User: Here are two sequences. The target is pyridoxamine 5'-phosphate oxidase from Actinomycetes: MTSDHPHPAEQDPTSALADTARAIIDANRYLALGTADRTGSPWTTPVFFAHHEYRDFLWISAPGAAHSRNIAERAEVSAVVFDSGVAPGTGQAVYMAASAAEETDLDRWLALYPGAPERGGRTFPAEQVRPPAPYRLYRARVTQHWTLCPRDPGTACAPHGLAGDHRVRVAPI
The starting antibody Fv is: VH: QVQLVQSGAEVKKPGASVKVSCKASGYTFTNYNMHWVRQAPGQGLEYMGWINPDNGNTNYAQKFQGRVTMTRDTSISTVYMEVRRLRSDDTAVYYCATPPHFLGVWGQGTLVTVSS VL: DIVMTQSPSSLSASVGDRVTITCRASQNIIVNLHWYQHEPGKAPKLLIYAVFFLKGGVTSRFSGSGSGTDFTLTISTLQPEDFATYYCLQSRGYVFTFGGGTKVDIK

Predicted complex (target, then binder):
């Protein structure tokens, strides 16, 4: 489905799904980043992320890395944040479509990485994320968030009346 | 810091070939594809194709298939773009360009004039 | 190759005007759309990349929007240095392609 709008049950304006998405993003330190080269060949890699308002996601990587080379030529990416340690059947995830590129406005964006100190990420001074240093800052601007619609196994979900697992568009975060 | 420096202007007759060089500096040459763009007098920008300097793979815009060849020499961080069987409408300024930011870094341009 | 249809091909505007320029792609390019400013005798200058990202050093009077097949460049308050030709570029296909250009002239 390529819809620009939520499922029919989006009439609930409480953004309970948005609250769920924020909680999942805040509870995790890595996202799985999906990129593709110019021929469409996919590549997936974890990156330690920070974010601004759940819309701009930041990470640091070498420009020679596969995902960085893909992004240099093709902006569309996908991302997933999830906790793989939860009990089977209780999984939740935030799925994101985004536009990504190397970020060179370090004055505006670098201080946001790596996020809150308790997450344990490394701080980089600006000279380590510009030429000739081996690392760069990357930013993805999310165009759409989704999460799995919560439901009891074998029953239809309350918000949408759907009995199977499905992704739902999250109201603007 | 990233720089692309192109070879100088050329004057050619119809039917000849021209080979323009583009020397890269300030980054790891094999990290980024090199792209070529031209602009004929009074015309818009026209994309020609790209070469992956790591493996030598190329893709050319349909209009240029069969007439354009791109090669590279990694030992001197240089890409070459050759147009064969030149016609008067190949008169243009030819640019190389590279990431970051897609076509974010440009060479200075090379004027190729094709006249009898 | 993906065809980019840019409109208008030219426009006249005064300093201070809000200007919009559009590009339409022949197929879904998602967010792989970039905007360039070009003056005769100079290399093209990247303004906005991947629809939303402003190139460093470019004034925030420029902004981009859109996704899929329809994209817009906006100049919020036209300045004397903004009179130039503007091009969109798509990077989704095996090769890139430019739109036909929009010349912005002083009225």
């Amino acid at each position: 489905m390529t819809s620009d709008h939520p499922h029919p049950a989006e009439q609930d304006p409480t953004s309970a799904l948005a609250d769920t998405a924020r909680a999942i993003i805040d509870a995790n330190r890595y996202l799985a980043l999906g990129t593709a080269d110019r021929t469409g060949s996919p590549w997936t890699t974890p990156v330690f992320f920070a974010h601004h308002e759940y819309r701009d996601f930041l990470w640091i990587s070498a420009p020679g890395a596969a995902h960085s080379r893909n992004i240099a030529e093709r902006a569309e990416v996908s991302a997933v944040v999830f906790d793989s340690g939860v009990a089977p059947g209780t999984g939740q995830a935030v799925y994101m479509a985004a536009s990504a590129a190397e970020e060179t406005d370090l004055d505006r964006w670098l201080a946001l990485y790596p996020g809150a100190p308790e997450r344990g990420g490394r701080t980089f001074p600006a000279e380590q994320v510009r030429p000739p240093a081996p690392y760069r800052l990357y930013r993805a601007r999310v165009t759409q968030h989704w999460t799995l619609c919560p439901r009891d196994p074998g029953t239809a979900c309350a918000p949408h009346g759907l009995a199977g697992d499905h992704r739902v568009r999250v109201a603007p975060i | 810091q990233v720089q692309l420096v192109q070879s100088g202007a050329e004057v050619k007759k119809p039917g000849a070939s021209v080979k323009v060089s583009c020397k890269a500096s300030g980054y790891t040459f094999t990290n980024y594809n090199m792209h070529w763009v031209r602009q004929a007098p009074g015309q818009g920008l026209e994309y020609m194709g790209w070469i992956n300097p790591d493996n030598g793979n190329t893709n050319y815009a349909q209009k240029f298939q069969g007439r354009v060849t791109m090669t590279r020499d990694t030992s001197i961080s240089t890409v070459y773009m050759e147009v064969r069987r030149l016609r008067s409408d190949d008169t243009a300024v030819y640019y190389c360009a590279t990431p970051p930011h897609f076509l974010g870094v440009w060479g200075q341009g090379t004027l190729v004039t094709v006249s009898s | 190759d993906i065809v980019m249809t840019q409109s208008p091909s030219s426009l006249s505007a005064s300093v201070g005007d809000r200007v919009t320029i559009t590009c339409r792609a022949s197929q879904n390019i998602i967010v792989n759309l970039h905007w360039y400013q070009h003056e005769p005798g100079k290399a093209p200058k990247l303004l906005i990349y991947a629809v939303f990202f402003l190139k460093g050093g470019v004034t925030s009077r420029f902004s981009g929007s859109g996704s899929g097949t329809d994209f817009t460049l906006t100049i919020s308050t036209l300045q004397p240095e903004d009179f130039a030709t503007y091009y969109c570029l798509q990077s989704r296909g095996y090769v890139f392609t430019f739109g036909g250009g929009t010349k912005v002239d002083i009225k």
Where is the site?

Advisor: It spans R38, T39, the stretch from R69 to E76, residues A98 to T104, and strand residues R139, R141 and T143. Antibody positions carry HC or LC for heavy or light chain, numbered sequentially along each; unprefixed residues are the target's. All structures and binding changes here are computed, with none confirmed by measurement.

User: Is the predicted effect of HC Y32V/LC S91D on affinity positive, negative, or null?

Advisor: Strongly negative. Originally, HC Y32 rests against A72 and the LC S91 backbone hydrogen-bonds to R38. The variant has no reliable pose, and either the lost ring or the added charge could be responsible.

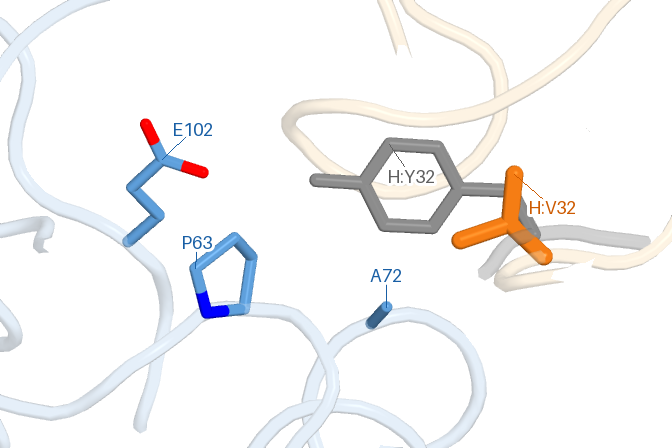
HC Y32V overlaid on the earlier pose near P63, A72 and E102, with the old side chain gray, the new one orange and target residues blue. These views use one predicted model apiece and draw its polar contacts as dashes; the description keeps to bonds found in a majority of the models.

User: Is LC Y49W/F96W predicted to be the better binder?

Advisor: No, predicted far worse. Framework residue LC Y49 touches A101 and hydrogen-bonds to the E102 backbone, while LC F96 lies against R38. No dependable pose remains, perhaps because tryptophan is too bulky at one or both positions.

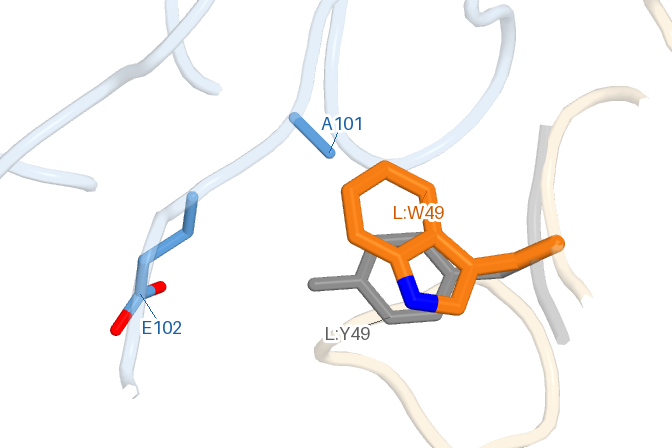
LC Y49W beside A101 and E102.

User: If LC F52A were made, would binding suffer?

Advisor: No, it is expected to hold about steady. The CDR-L2 ring covers S99, R141 and T143, whereas alanine only grazes R141. LC A50 loses its bond to S99, but LC F53 picks up R141, which may compensate. The starting design remains the running best.

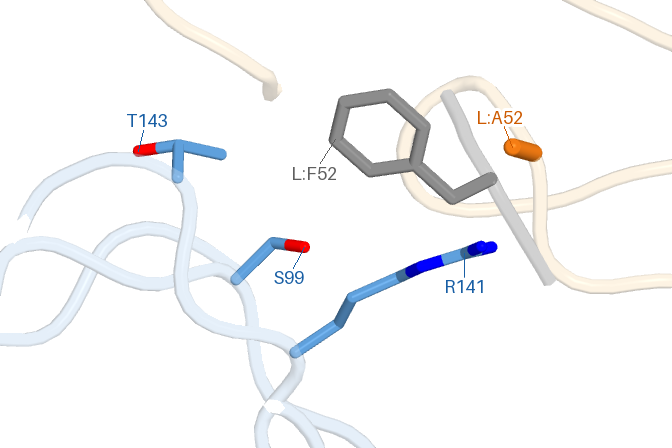
LC F52A with S99, R141 and T143.

User: What's the binding verdict on HC N33Y/LC F52N?

Advisor: Unfavorable: much weaker predicted binding, with no credible pose. Since LC F52 can lose its ring, suspicion falls on a large tyrosine where HC N33 meets E73, though neither change is tested alone.

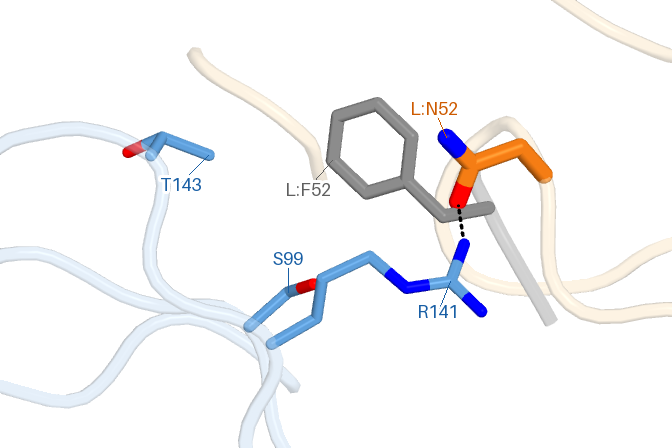
LC F52N near S99, R141 and T143.

User: How does binding shift, if at all, with LC S91R?

Advisor: It shifts sharply downward in the prediction. This CDR-L3 serine bonds to R38 through its backbone, and the variant finds no settled pose. A long, positive side chain plausibly crowds the interface and repels R38.

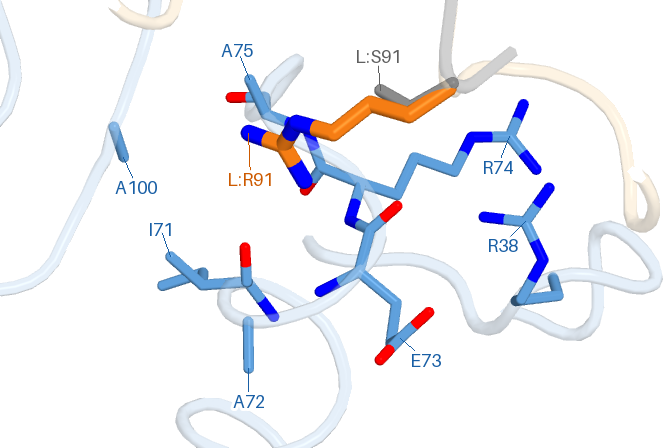
LC S91R superimposed on the earlier pose, near R38 and I71 to A75.

User: True or false: relative to the running best, HC N31P/LC R92L would favor binding.

Advisor: False; it is predicted to disfavor binding greatly. HC N31 only brushes P63, G64 and R69, while LC R92 forms a salt bridge with E76 despite nearby R74. The pose becomes unreliable, possibly because leucine removes that bridge or proline distorts CDR-H1.

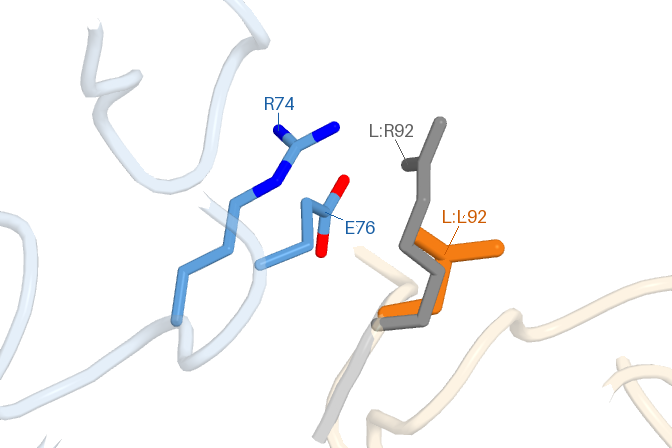
LC R92L placed on the earlier pose beside R74 and E76.

User: Is the effect of HC Y32K/LC N32R positive, negative, or null?

Advisor: Negative, by a wide predicted margin. Positive side chains replace the HC ring on A72 and the LC amide that hydrogen-bonds to E76 and the A75 backbone. With no trustworthy pose, their effects can't be separated.

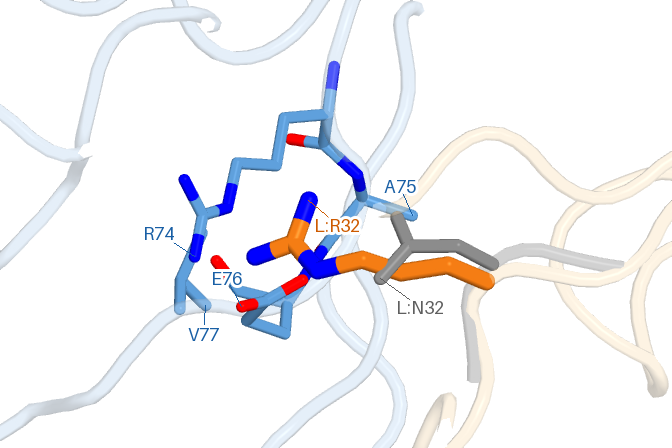
LC N32R overlaid on the earlier pose near R74, A75, E76 and V77.

User: Is HC H35K/LC F52M predicted to bind better?

Advisor: No, predicted worse. Lysine turns the HC H35 hydrogen bond with E73 into a salt bridge, and methionine retains only R141 of the ring's partners. Despite new contacts at P131 and E102, HC N33 loses E73, HC W50 loses R38 and LC R92 stops packing on R74. The bridge may come at its neighbors' expense.

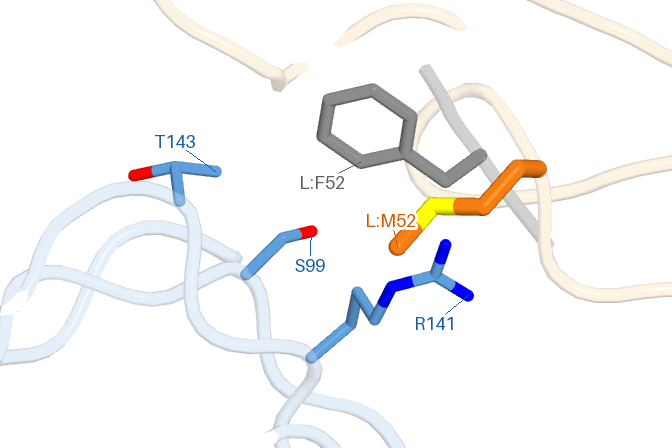
LC F52M with S99, R141 and T143.

User: Would binding suffer with LC N32R alone?

Advisor: Yes, it is predicted to suffer badly. This change is enough to leave no reliable pose. Arginine might seem a match for E76, but it is probably too long for the asparagine's place by the A75 backbone, and it brings positive charge near R74.

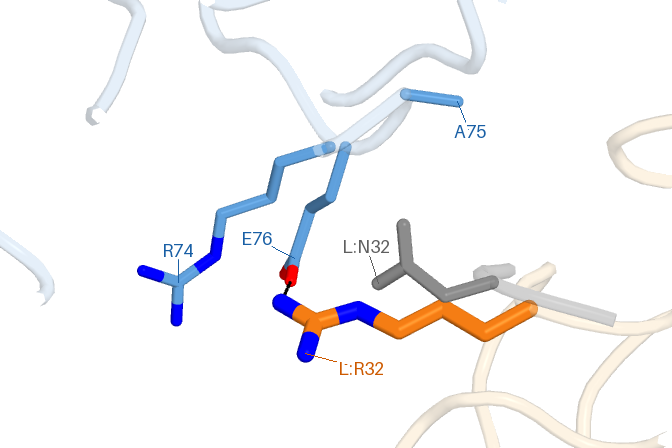
LC N32R beside R74, A75 and E76.

User: What's the verdict on LC Y49L/F53R?

Advisor: Indifferent: no real predicted change, so neither is kept. Leucine gives up the E102 hydrogen bond and hardly reaches A101. Arginine replaces a ring on S99, A100 and R139, and bonds to the A101 and R139 backbones despite the latter's like charge. Those bonds may offset the losses, which include contacts of HC H101 and LC V31.

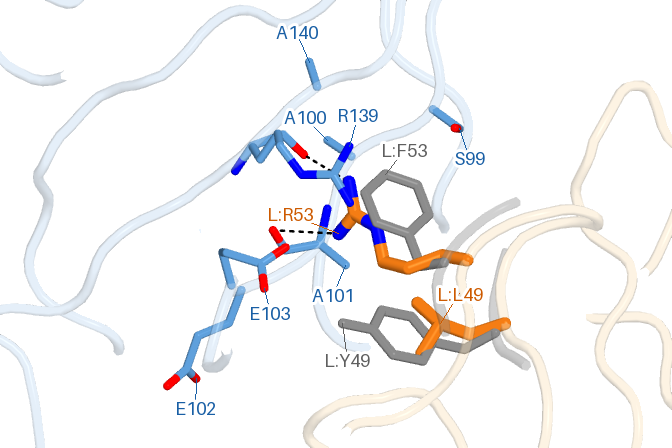
LC F53R and LC Y49L along S99 to E103 and R139.

User: How does binding shift with LC N32R/Y49S?

Advisor: Steeply downward, as computed, with no convincing pose. Serine removes the ring that meets A101 and E102, but LC N32R does comparable harm alone, so this says little about serine.

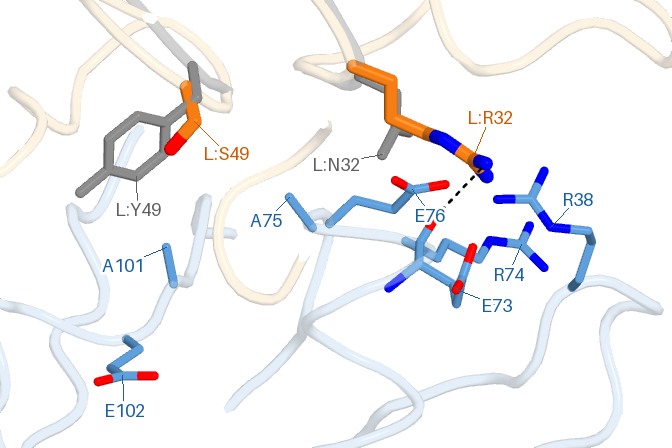
LC N32R and LC Y49S with R74, A75, E76, A101 and E102.

User: True or false: LC F53N/S91D would favor binding.

Advisor: False; it is expected to disfavor binding heavily, and the pose is uncertain. Asparagine removes the ring over S99, A100 and R139, while aspartate replaces the serine by R38. Every variant so far that alters LC S91 fares badly, hinting that it needs to stay small and neutral.

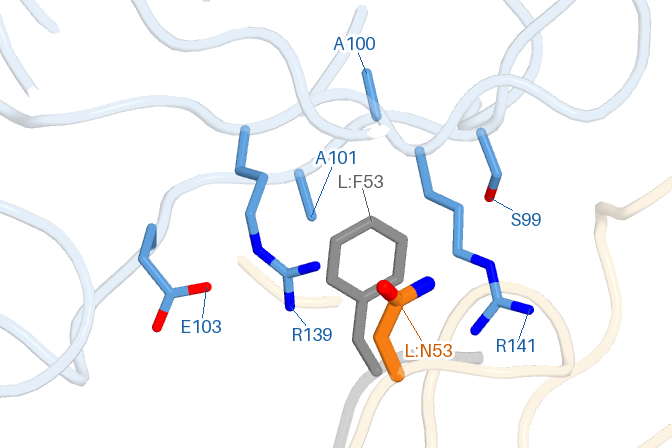
LC F53N set on the earlier pose near S99, A100, A101 and R139.

User: Is the effect of LC L54F/G93S positive, negative, or null?

Advisor: Positive in the prediction, making this the running best. LC L54 has no steady contact, and phenylalanine just reaches T104. Serine preserves the glycine's backbone bond to R38. LC F52 gains a backbone bond to R139, while HC H101 loses its bond to E102 and LC R92 its packing on R74. These contacts don't clearly explain the gain.

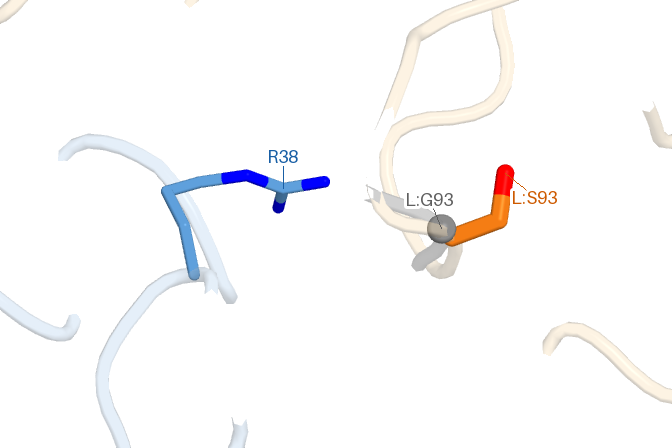
LC G93S next to R38.

User: Is HC N31D, added to that, predicted to be better?

Advisor: Yes, predicted better, and it is carried forward. The CDR-H1 asparagine leans on R69; aspartate bonds to R69 through its backbone and packs against P63 and G64. HC T30 also gains a bond to R69, although some contacts with E73 and E102 drop away. Negative charge probably suits the nearby arginine, even without a salt bridge.

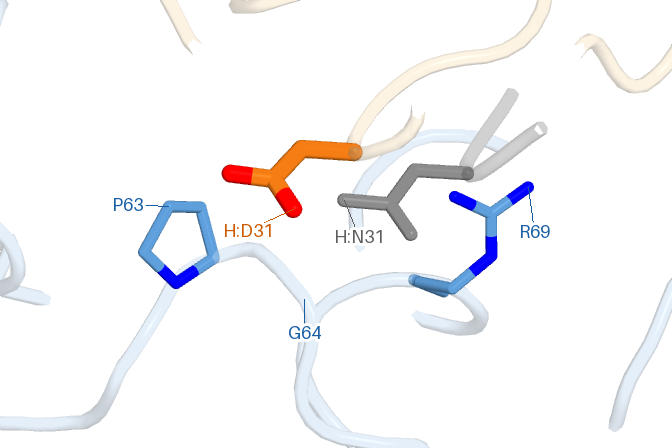
HC N31D with P63, G64 and R69.

User: If LC V31F were made, would binding suffer?

Advisor: Yes, it is expected to suffer. The CDR-L1 valine sits against A75, E76 and S99. Phenylalanine keeps S99 but swaps the others for A98 and T143, suggesting it is too large for the valine's niche. LC Y49 regains its E102 bond, but the change is not kept.

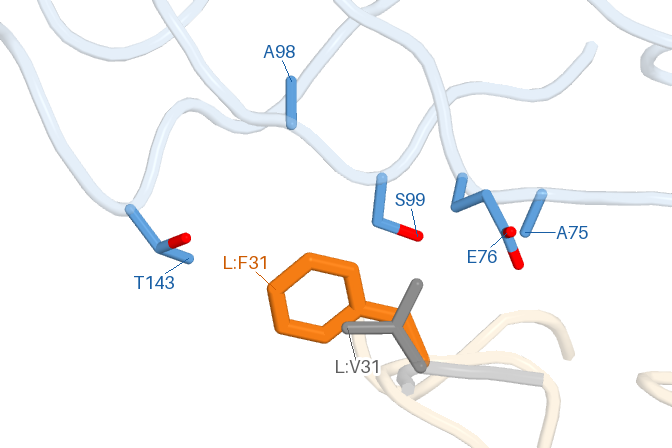
LC V31F among A75, E76, A98, S99 and T143.

User: What's the verdict on LC N32E/Y94V?

Advisor: Favorable: stronger predicted binding, and the new running best. Glutamate packs against R74 and A75 and bonds to the A75 and E76 backbones, despite the like charge of E76. Valine largely gives up the tyrosine's contact with R38. HC W50 gains T39 and HC N33 bonds to E73, while HC T30 loses R69. An acid may suit R74, but neither change can be credited alone.

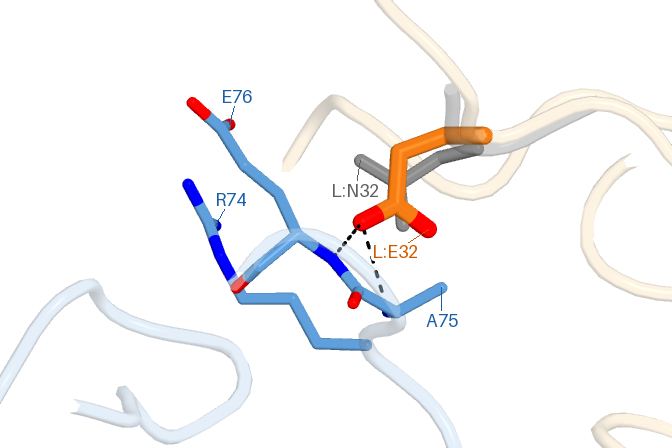
LC N32E beside R74, A75 and E76.

User: How does binding shift with HC H35L/LC I30V?

Advisor: It is predicted to fall a long way, and the pose moves. Valine still touches E76 as isoleucine does, but leucine cannot make the histidine's hydrogen bond to E73. HC N33 also loses E73, and HC D31 loses R69. The missing polar partner for E73 is the likelier cause, though it isn't isolated.

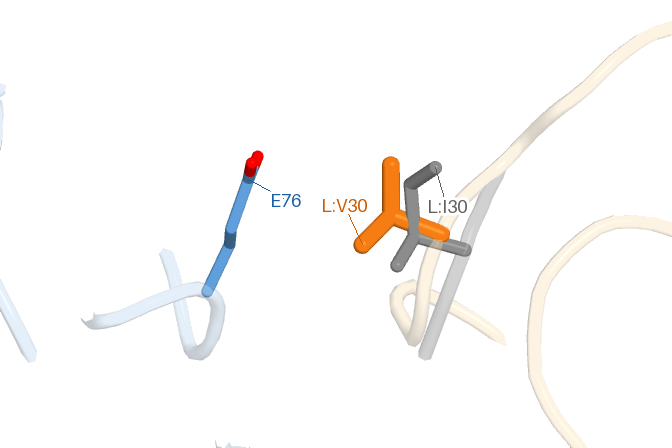
LC I30V next to E76.

User: Which design is best overall?

Advisor: The one with HC N31D and LC N32E/L54F/G93S/Y94V. It is predicted to bind far better than the start, with a confidently modelled interface.
Its sequence is: VH: QVQLVQSGAEVKKPGASVKVSCKASGYTFTDYNMHWVRQAPGQGLEYMGWINPDNGNTNYAQKFQGRVTMTRDTSISTVYMEVRRLRSDDTAVYYCATPPHFLGVWGQGTLVTVSS VL: DIVMTQSPSSLSASVGDRVTITCRASQNIIVELHWYQHEPGKAPKLLIYAVFFFKGGVTSRFSGSGSGTDFTLTISTLQPEDFATYYCLQSRSVVFTFGGGTKVDIK

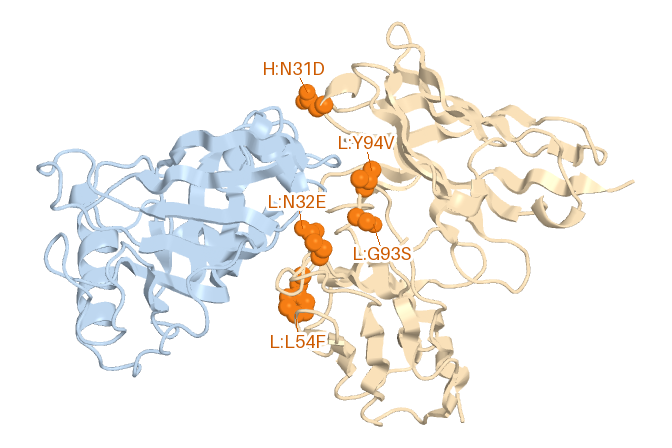
The whole final complex, with the target pale blue, the binder pale orange and side chains differing from the start as orange spheres.

User: What does this target want from a binder?

Advisor: The predictions favor polar partners for E73 at HC N33 and HC H35, an aspartate at HC 31 near R69, and rings at HC Y32 and HC F102 around A72 to A75. Along R74 to E76, they favor a compact LC V31, a backbone-bonding glutamate or asparagine at LC 32, and the LC R92 salt bridge. R38 is held by HC W50, LC F96 and the backbones of LC S91 and LC S93.

The strand side appears more forgiving, accepting LC F52A or the LC Y49L/F53R pair without predicted gain. The clearest things to avoid are arginine at LC 32 or LC 91 and phenylalanine at LC 31. Replacing HC Y32, HC N33 or HC H35 also looks risky, though that evidence comes only from paired changes.